# Stepwise mutation of an antibody Fv against YqfC

The target was sporulation protein YqfC from Symbiobacteriaceae.

Target sequence: MQQRRRSLGERLVSLLELPGDAVLDVPRAVLIGSMELVVENHRGLLEYRPERVVLRLPDGTMTVDGADLRIGFLSPEQVVIRGRIDGLRQAPAEGGGA

Starting Fv, heavy chain (HC) and light chain (LC): VH: QVQLQESGPGLVKPSETLSLTCTVSGFSVSEGLSHWVRQAPGKGLEWLGVISYSGWTNYNTPFTSRLTISVDTSKNQFSLKLSSVTAADTAVYYCAREEYESFEHWGQGTLVTVSS VL: EIVLTQSPDFQSVTPKEKVTITCRASQSVGDNLHWYQQKPDQSPKLLIKHATELESGIPSRFSGSGSGTDFTLTINSLEAEDAATYYCQQGSSFPLTFGQGTKLEIK

A model of the two together, with the target as the first chain:
Amino acid sequence: MQQRRRSLGERLVSLLELPGDAVLDVPRAVLIGSMELVVENHRGLLEYRPERVVLRLPDGTMTVDGADLRIGFLSPEQVVIRGRIDGLRQAPAEGGGA
Amino acid sequence: QVQLQESGPGLVKPSETLSLTCTVSGFSVSEGLSHWVRQAPGKGLEWLGVISYSGWTNYNTPFTSRLTISVDTSKNQFSLKLSSVTAADTAVYYCAREEYESFEHWGQGTLVTVSS
Amino acid sequence: EIVLTQSPDFQSVTPKEKVTITCRASQSVGDNLHWYQQKPDQSPKLLIKHATELESGIPSRFSGSGSGTDFTLTINSLEAEDAATYYCQQGSSFPLTFGQGTKLEIK
Repeated sequence: MQQRRRSLGERLVSLLELPGDAVLDVPRAVLIGSMELVVENHRGLLEYRPERVVLRLPDGTMTVDGADLRIGFLSPEQVVIRGRIDGLRQAPAEGGGA
Repeated sequence: QVQLQESGPGLVKPSETLSLTCTVSGFSVSEGLSHWVRQAPGKGLEWLGVISYSGWTNYNTPFTSRLTISVDTSKNQFSLKLSSVTAADTAVYYCAREEYESFEHWGQGTLVTVSS
Repeated sequence: EIVLTQSPDFQSVTPKEKVTITCRASQSVGDNLHWYQQKPDQSPKLLIKHATELESGIPSRFSGSGSGTDFTLTINSLEAEDAATYYCQQGSSFPLTFGQGTKLEIK
């Protein structure tokens, strides 16, 4: 059973109080201890190695550095990364105009 | 209920390309990771590769030059192409779904024979 | 590449006896070691995940233990339906690998 599964009704109430595009397009990252990271609203997996996981975000990338990193669960809405997590960093989208 | 079903030609000539499709039902192919595993007659299980819904792949070392795994989220399918096959590629091919780090769901398997 | 070595390769067993199958990894896989059962002409079926966690629907006579490099699958009271080949599999690093298999037959 995943701790991140919430009723749709509870999520809809939250979304109605915020701009829908901002909430729906904003990634959320929750670090549970030092061994589990949950990232919501990501845009896919770019790199996956024991020492590094890189996720595409709506406006850039997120890099997770660590050891023994493993994807515990993956969907368009959520990714769970397990292992020793040493750091997270975000970078803006690269490119000429972005 | 989650189901995976392999489909494709059961007979392939040497030097040609083996092509299989796995159709997933009960869950979206966008959830979890999609794997191909094979088993030569009378032999053990051999992992071939994995694909995520966003197209990230990893292939077992002997297959990196011959194997392509692809995904079509709109059809809820993922596919395998293995080029330049020989008799050594004769095997039962399984698709499998990794949800929580293990292979929780497997297709029934399809035998592909490489024969001149 | 992480090599998983199972022992024994083959075992002929009397019903109701305890069966122990081992899996040794060439380097640590933590708890990312899983056990599958494959009956003739069937696909593999997950029994134990993460070394010790019994998969839903699997009889409690199956159990797993170990961490790191040394793992054990135990069938506490063998039933005739348990005649099969058993595989361990590591998910710790790519390429993912399986043990060579342990075939159990009923006497």

All structures and binding changes were computed by a predictive model rather than measured.

## The heavy-chain loops

Step 1 combined HC Y53I and HC E98D (numbering is sequential along each chain). HC Tyr53, in CDR-H2, had rested against target His42, Leu74, Ser75 and Pro76, while HC Glu98, in CDR-H3, had formed a salt bridge with target Arg70. With both mutations, binding was expected to fall sharply relative to the starting design, which served as the baseline. The variant could not be placed reliably on the target. Loss of the broad ring, the shorter reach of aspartate, or both may have been responsible.

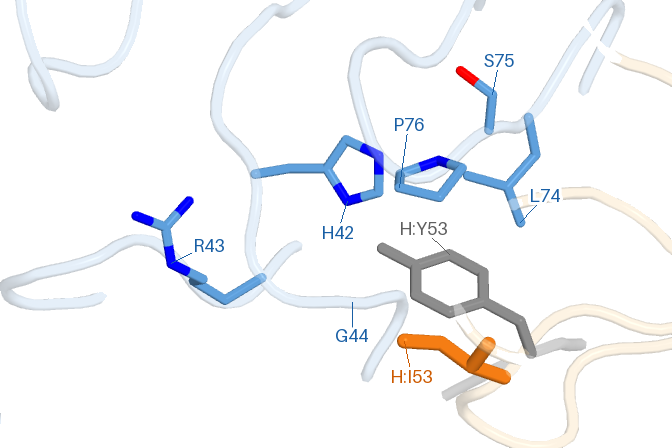
HC Y53I near target His42, Leu74 and Pro76, with the old side chain gray, the new one orange and target residues blue. The close-ups each come from a single predicted structure, whose polar contacts are dashed; a bond that most other predictions lack is treated as absent in the text.

Step 2 introduced HC G32V and HC L33W in CDR-H1. The glycine had shared a backbone hydrogen bond with target Leu74, which the leucine only grazed. Predicted binding deteriorated greatly, and no dependable arrangement emerged. Two larger side chains plausibly crowded a site where the backbones approached closely.

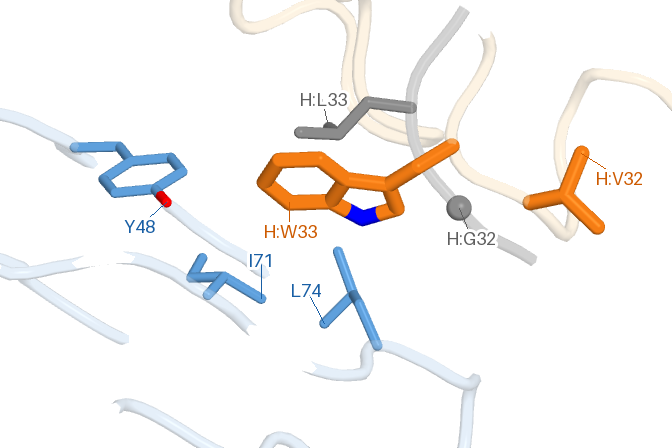
HC G32V and HC L33W beside target Tyr48, Ile71 and Leu74.

Step 3 paired HC L33V with HC Y100N. The leucine had lightly touched target Leu74, and the tyrosine had lain against target Phe73. Modelled binding was much reduced, leaving the complex poorly defined. Both mutations removed nonpolar surface, but their contributions could not be separated.

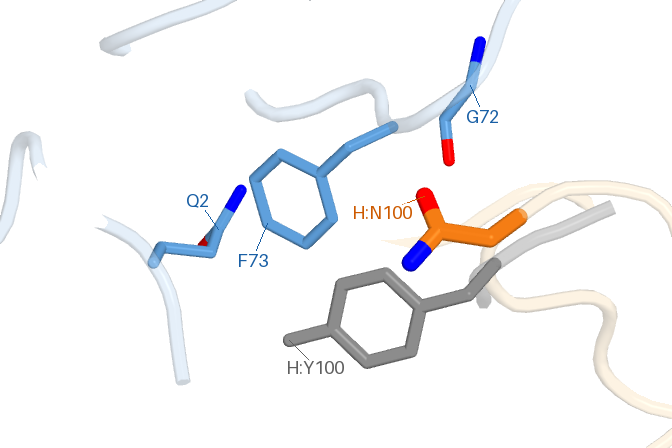
HC Y100N superimposed on the earlier design's pose, with target Gln2, Gly72 and Phe73.

## Around target Tyr48, Pro76 and Leu45

Step 4 made LC F94L in CDR-L3, where phenylalanine had contacted target Tyr48. Predicted affinity diminished versus the baseline. Leucine still reached that tyrosine and CDR-H3 gained contacts, although HC Ser54 lost its packing against target Gly44. An aliphatic side chain probably matched the tyrosine ring less well than an aromatic one.

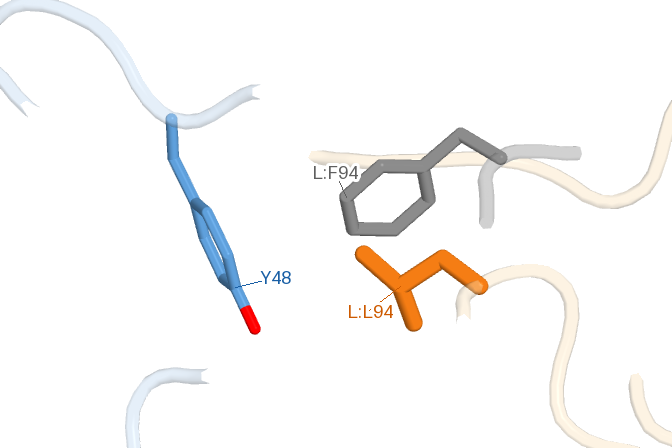
LC F94L beside target Tyr48.

Step 5 combined HC S30D and HC Y53V. Both original residues had touched target Pro76, and the tyrosine also met target His42, Leu74 and Ser75. Set against the baseline, the variant was a far weaker predicted binder, with no trustworthy pose. As in step 1, a small branched residue had replaced the ring, suggesting a shared cause, though the added charge could also have mattered.

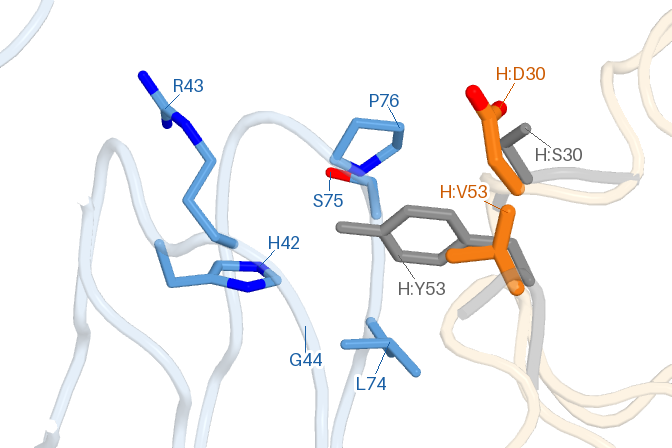
HC S30D and HC Y53V superimposed on the earlier design's pose, near target His42, Leu74 and Pro76.

Step 6 made LC F94W, again replacing the phenylalanine beside target Tyr48. Binding was expected to increase relative to the baseline. Tryptophan kept the packing and added a hydrogen bond to the backbone of target Tyr48. Its indole offers both an aromatic face and an NH donor, which would explain the order of tryptophan, phenylalanine and leucine here. This variant became the baseline.

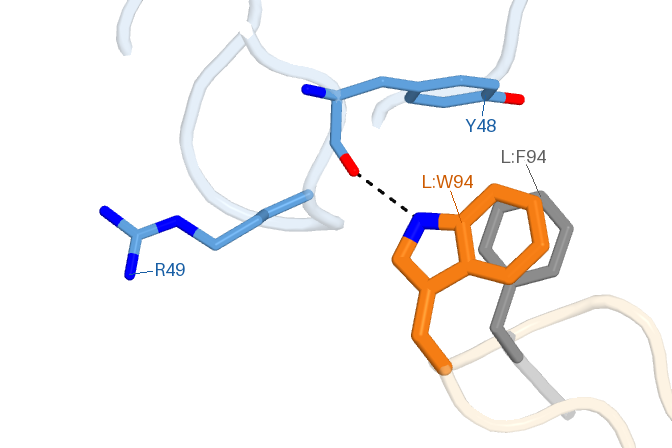
LC F94W with target Tyr48 and Arg49.

Step 7 joined HC S54V to LC N32L. The serine had touched target Gly44 and hydrogen-bonded to the backbone of target Leu45, while the CDR-L1 asparagine had skimmed target Arg70. Computed binding deteriorated severely, and the new contacts could not be established. Valine lacks the hydroxyl that probably made the bond, and leucine is a poor partner for a charged group, so either could have contributed.

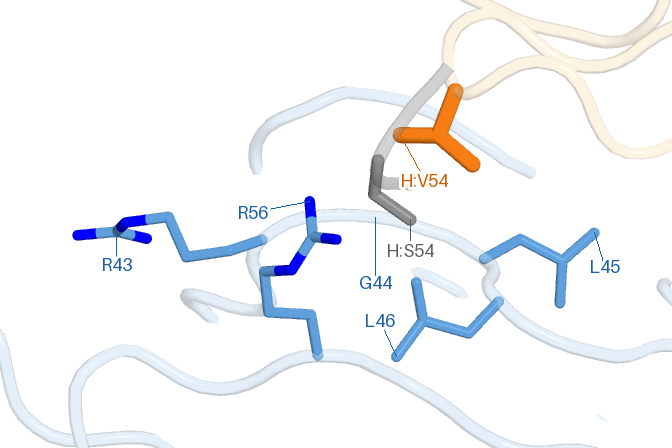
HC S54V near target Gly44, Leu45 and Leu46.

## CDR-H3 and target Gly72

Step 8 tested HC Y100W. In the current baseline, this tyrosine made only marginal contact with target Gly72. Predicted binding was reduced, even though tryptophan lay against both target Gly72 and Phe73. The added contacts did not explain the decline.

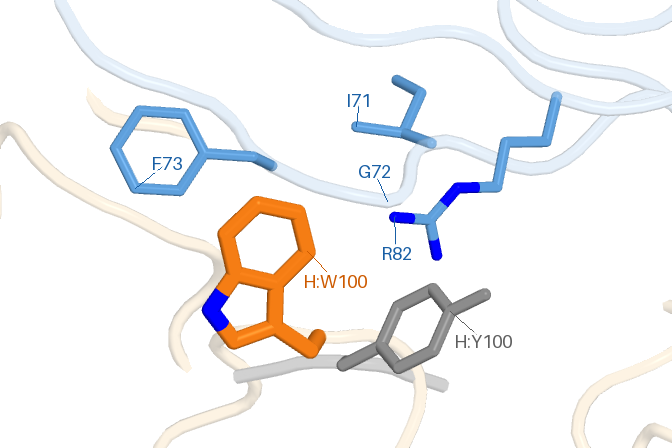
HC Y100W with target Ile71, Gly72, Phe73 and Arg82.

Step 9 combined HC Y100W with LC W94L, replacing the tyrosine near target Gly72 and the tryptophan bonded to target Tyr48. Modelled affinity fell far below the baseline, and no reliable complex was obtained. Each new residue had been unfavorable alone, in steps 8 and 4, so their penalties probably accumulated. Leucine also could not supply the indole's hydrogen bond.

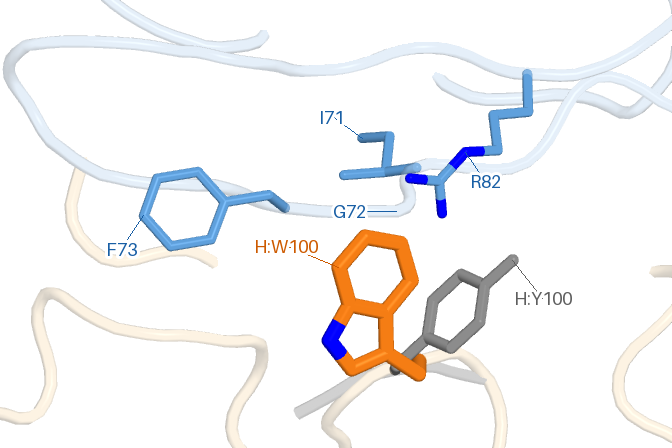
HC Y100W superimposed on the earlier design's pose, near target Gly72, Phe73 and Arg82.

## CDR-H1 and CDR-H2

Step 10 introduced HC G32K and HC Y53S. The glycine had bonded to the backbone of target Leu74, and the tyrosine had sat against target His42 and Pro76. The variant was predicted to bind far more weakly than the baseline, and its placement was uncertain. Lysine may have obstructed the backbone pairing, while serine offered little of the ring's surface.

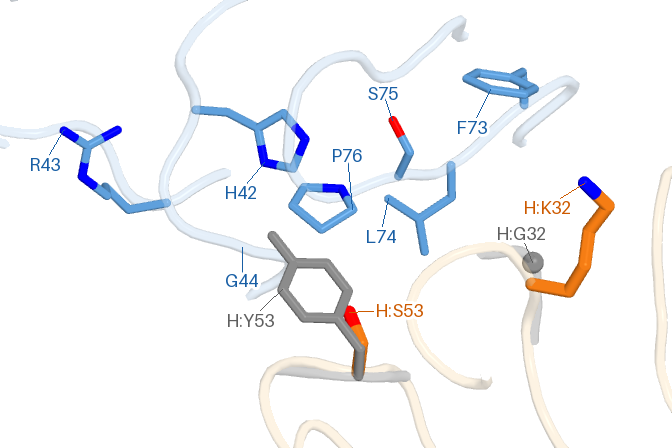
HC G32K and HC Y53S superimposed on the earlier design's pose, near target His42, Leu74 and Pro76.

Step 11 paired HC S52E with HC Y53F. The serine had only brushed target Leu45 and Leu74, and the tyrosine had contacted target His42 and Pro76. With these mutations, binding was expected to rise above the baseline. Glutamate packed against both leucines, presumably through its methylene groups. Phenylalanine kept the ring's contacts and added target Gly44, which HC Ser54 gave up. The tyrosine hydroxyl thus appeared dispensable, although neither mutation could be credited alone. Both were carried forward.

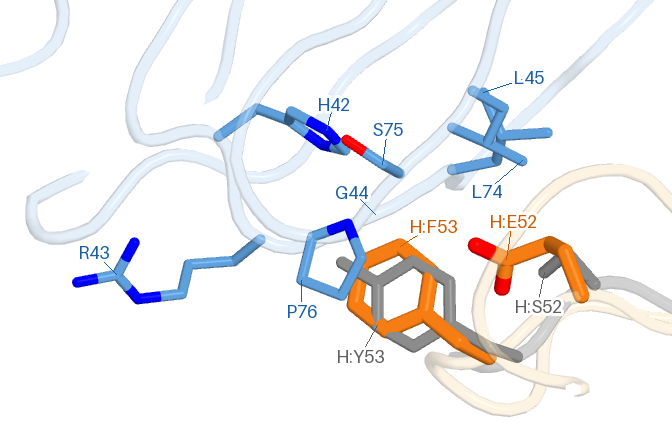
HC S52E and HC Y53F among target His42, Gly44, Leu45, Leu74 and Pro76.

Step 12 made HC S30R, at a serine that had rested on target Pro76. Predicted binding deteriorated. Arginine retained that contact, but HC Phe53 lost its packing with target His42, Gly44 and Pro76. The long side chain may have displaced the ring, a cost that new contacts from HC Glu52 and CDR-H3 apparently did not offset.

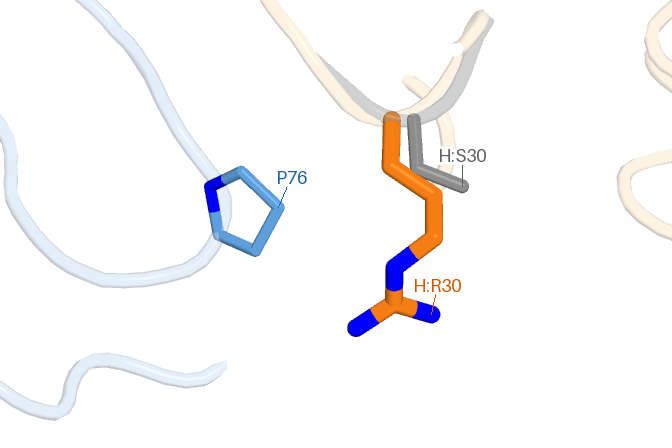
HC S30R beside target Pro76, with the previous binder superimposed on the new pose.

Step 13 combined HC L33I and HC F53H. The leucine had grazed target Tyr48 and Leu74, and the phenylalanine had covered target His42, Gly44 and Pro76. Computed binding was greatly reduced, with no well-defined pose. The smaller, more polar histidine ring may have packed poorly, or isoleucine's branching may have disturbed the neighboring backbone bond.

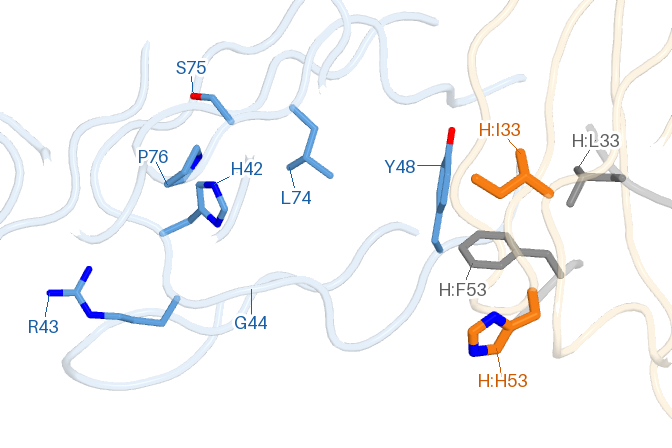
HC L33I and HC F53H near target His42, Tyr48, Leu74 and Pro76.

## Around target Arg82, Pro50 and Leu74

Step 14 introduced HC Y100N and LC S93A. In this baseline, the tyrosine lay against target Gly72 and Arg82 and hydrogen-bonded to the latter, while the serine touched target Pro50. Predicted affinity stayed about level, and the baseline was kept. Both new residues made only glancing contacts, but HC Glu101 gained packing with target Gly72 and a salt bridge with target Arg82, perhaps in compensation. This tolerance cast suspicion on HC L33V in step 3, although the backgrounds differed.

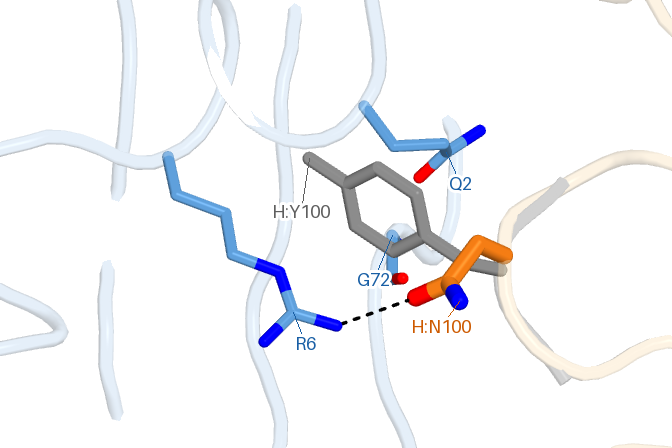
HC Y100N with target Gln2, Arg6 and Gly72, the previous binder superimposed on the new pose.

Step 15 made HC Y100R and LC S93R, replacing the same tyrosine at target Gly72 and Arg82 and the same serine at target Pro50. Set against the baseline, the variant was a stronger predicted binder. LC Arg93 kept the proline contact and formed a salt bridge with target Glu51, whereas HC Arg100 scarcely reached target Gly72. HC Phe53 added target Arg43, and HC Glu101 made the same gains as in step 14. Because those gains had brought no net benefit there, the charge pair with target Glu51 was a likelier explanation, though it was never isolated. Both mutations entered the baseline.

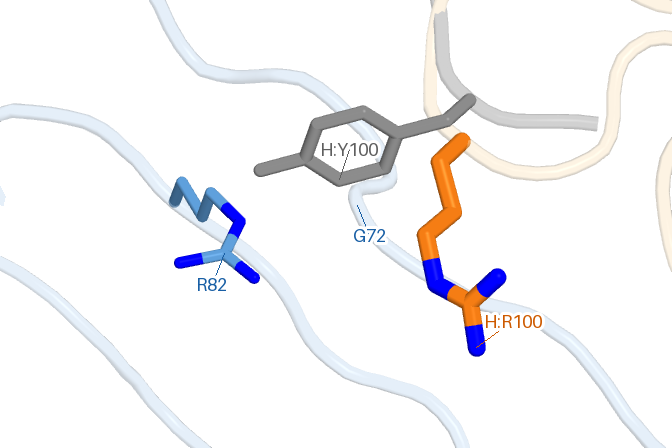
HC Y100R with target Gly72 and Arg82.

Step 16 combined HC G32K and HC E52H. The glycine had paired with the backbone of target Leu74, and the glutamate had lain along target Leu45 and Leu74. Binding was expected to drop steeply from the baseline, and the Fv could not be positioned with confidence. Crowding at HC position 32 would fit steps 2 and 10 as well, but a second mutation was present each time.

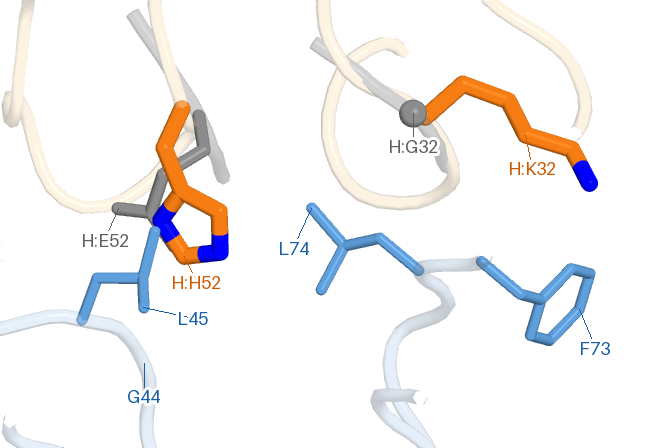
HC G32K and HC E52H near target Gly44, Leu45, Phe73 and Leu74.

## The whole interface

The best design came from step 15 and carried HC S52E, Y53F and Y100R with LC S93R and F94W. It was predicted to bind far better than the starting Fv, through a confidently modelled interface.

Final sequence: VH: QVQLQESGPGLVKPSETLSLTCTVSGFSVSEGLSHWVRQAPGKGLEWLGVIEFSGWTNYNTPFTSRLTISVDTSKNQFSLKLSSVTAADTAVYYCAREERESFEHWGQGTLVTVSS VL: EIVLTQSPDFQSVTPKEKVTITCRASQSVGDNLHWYQQKPDQSPKLLIKHATELESGIPSRFSGSGSGTDFTLTINSLEAEDAATYYCQQGSRWPLTFGQGTKLEIK

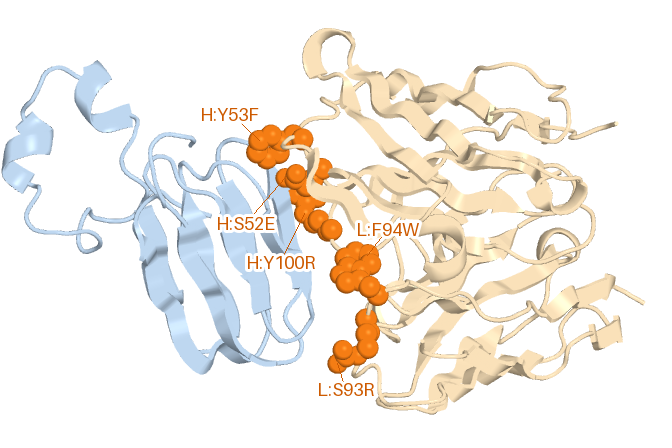
The final complex, with the target pale blue, the binder pale orange and side chains that differ from the start as orange spheres.

The predictions favored a binder that combined aromatic packing with hydrogen bonds to the target's backbone. Tryptophan at LC position 94 did both at target Tyr48 and was the only gain traced to a single mutation. HC Gly32 and HC Ser54 bonded to the backbones of target Leu74 and Leu45, respectively. Around them, the preferred design placed HC Phe53 against target His42 to Gly44 and Pro76, HC Trp56 against target Leu45, Leu46 and Tyr48, and HC Leu33 and Glu52 against target Leu74. Complementary charges completed the site, with HC Glu101 facing target Arg70 and Arg82, and LC Arg93 facing target Glu51.

The predictions disfavored leucine at LC position 94, arginine at HC position 30 and tryptophan at HC position 100, where no ring appeared necessary. On the less direct evidence of paired mutations, they also argued against replacing HC Gly32, Leu33 or Ser54, and against anything smaller than a six-membered aromatic ring at HC position 53.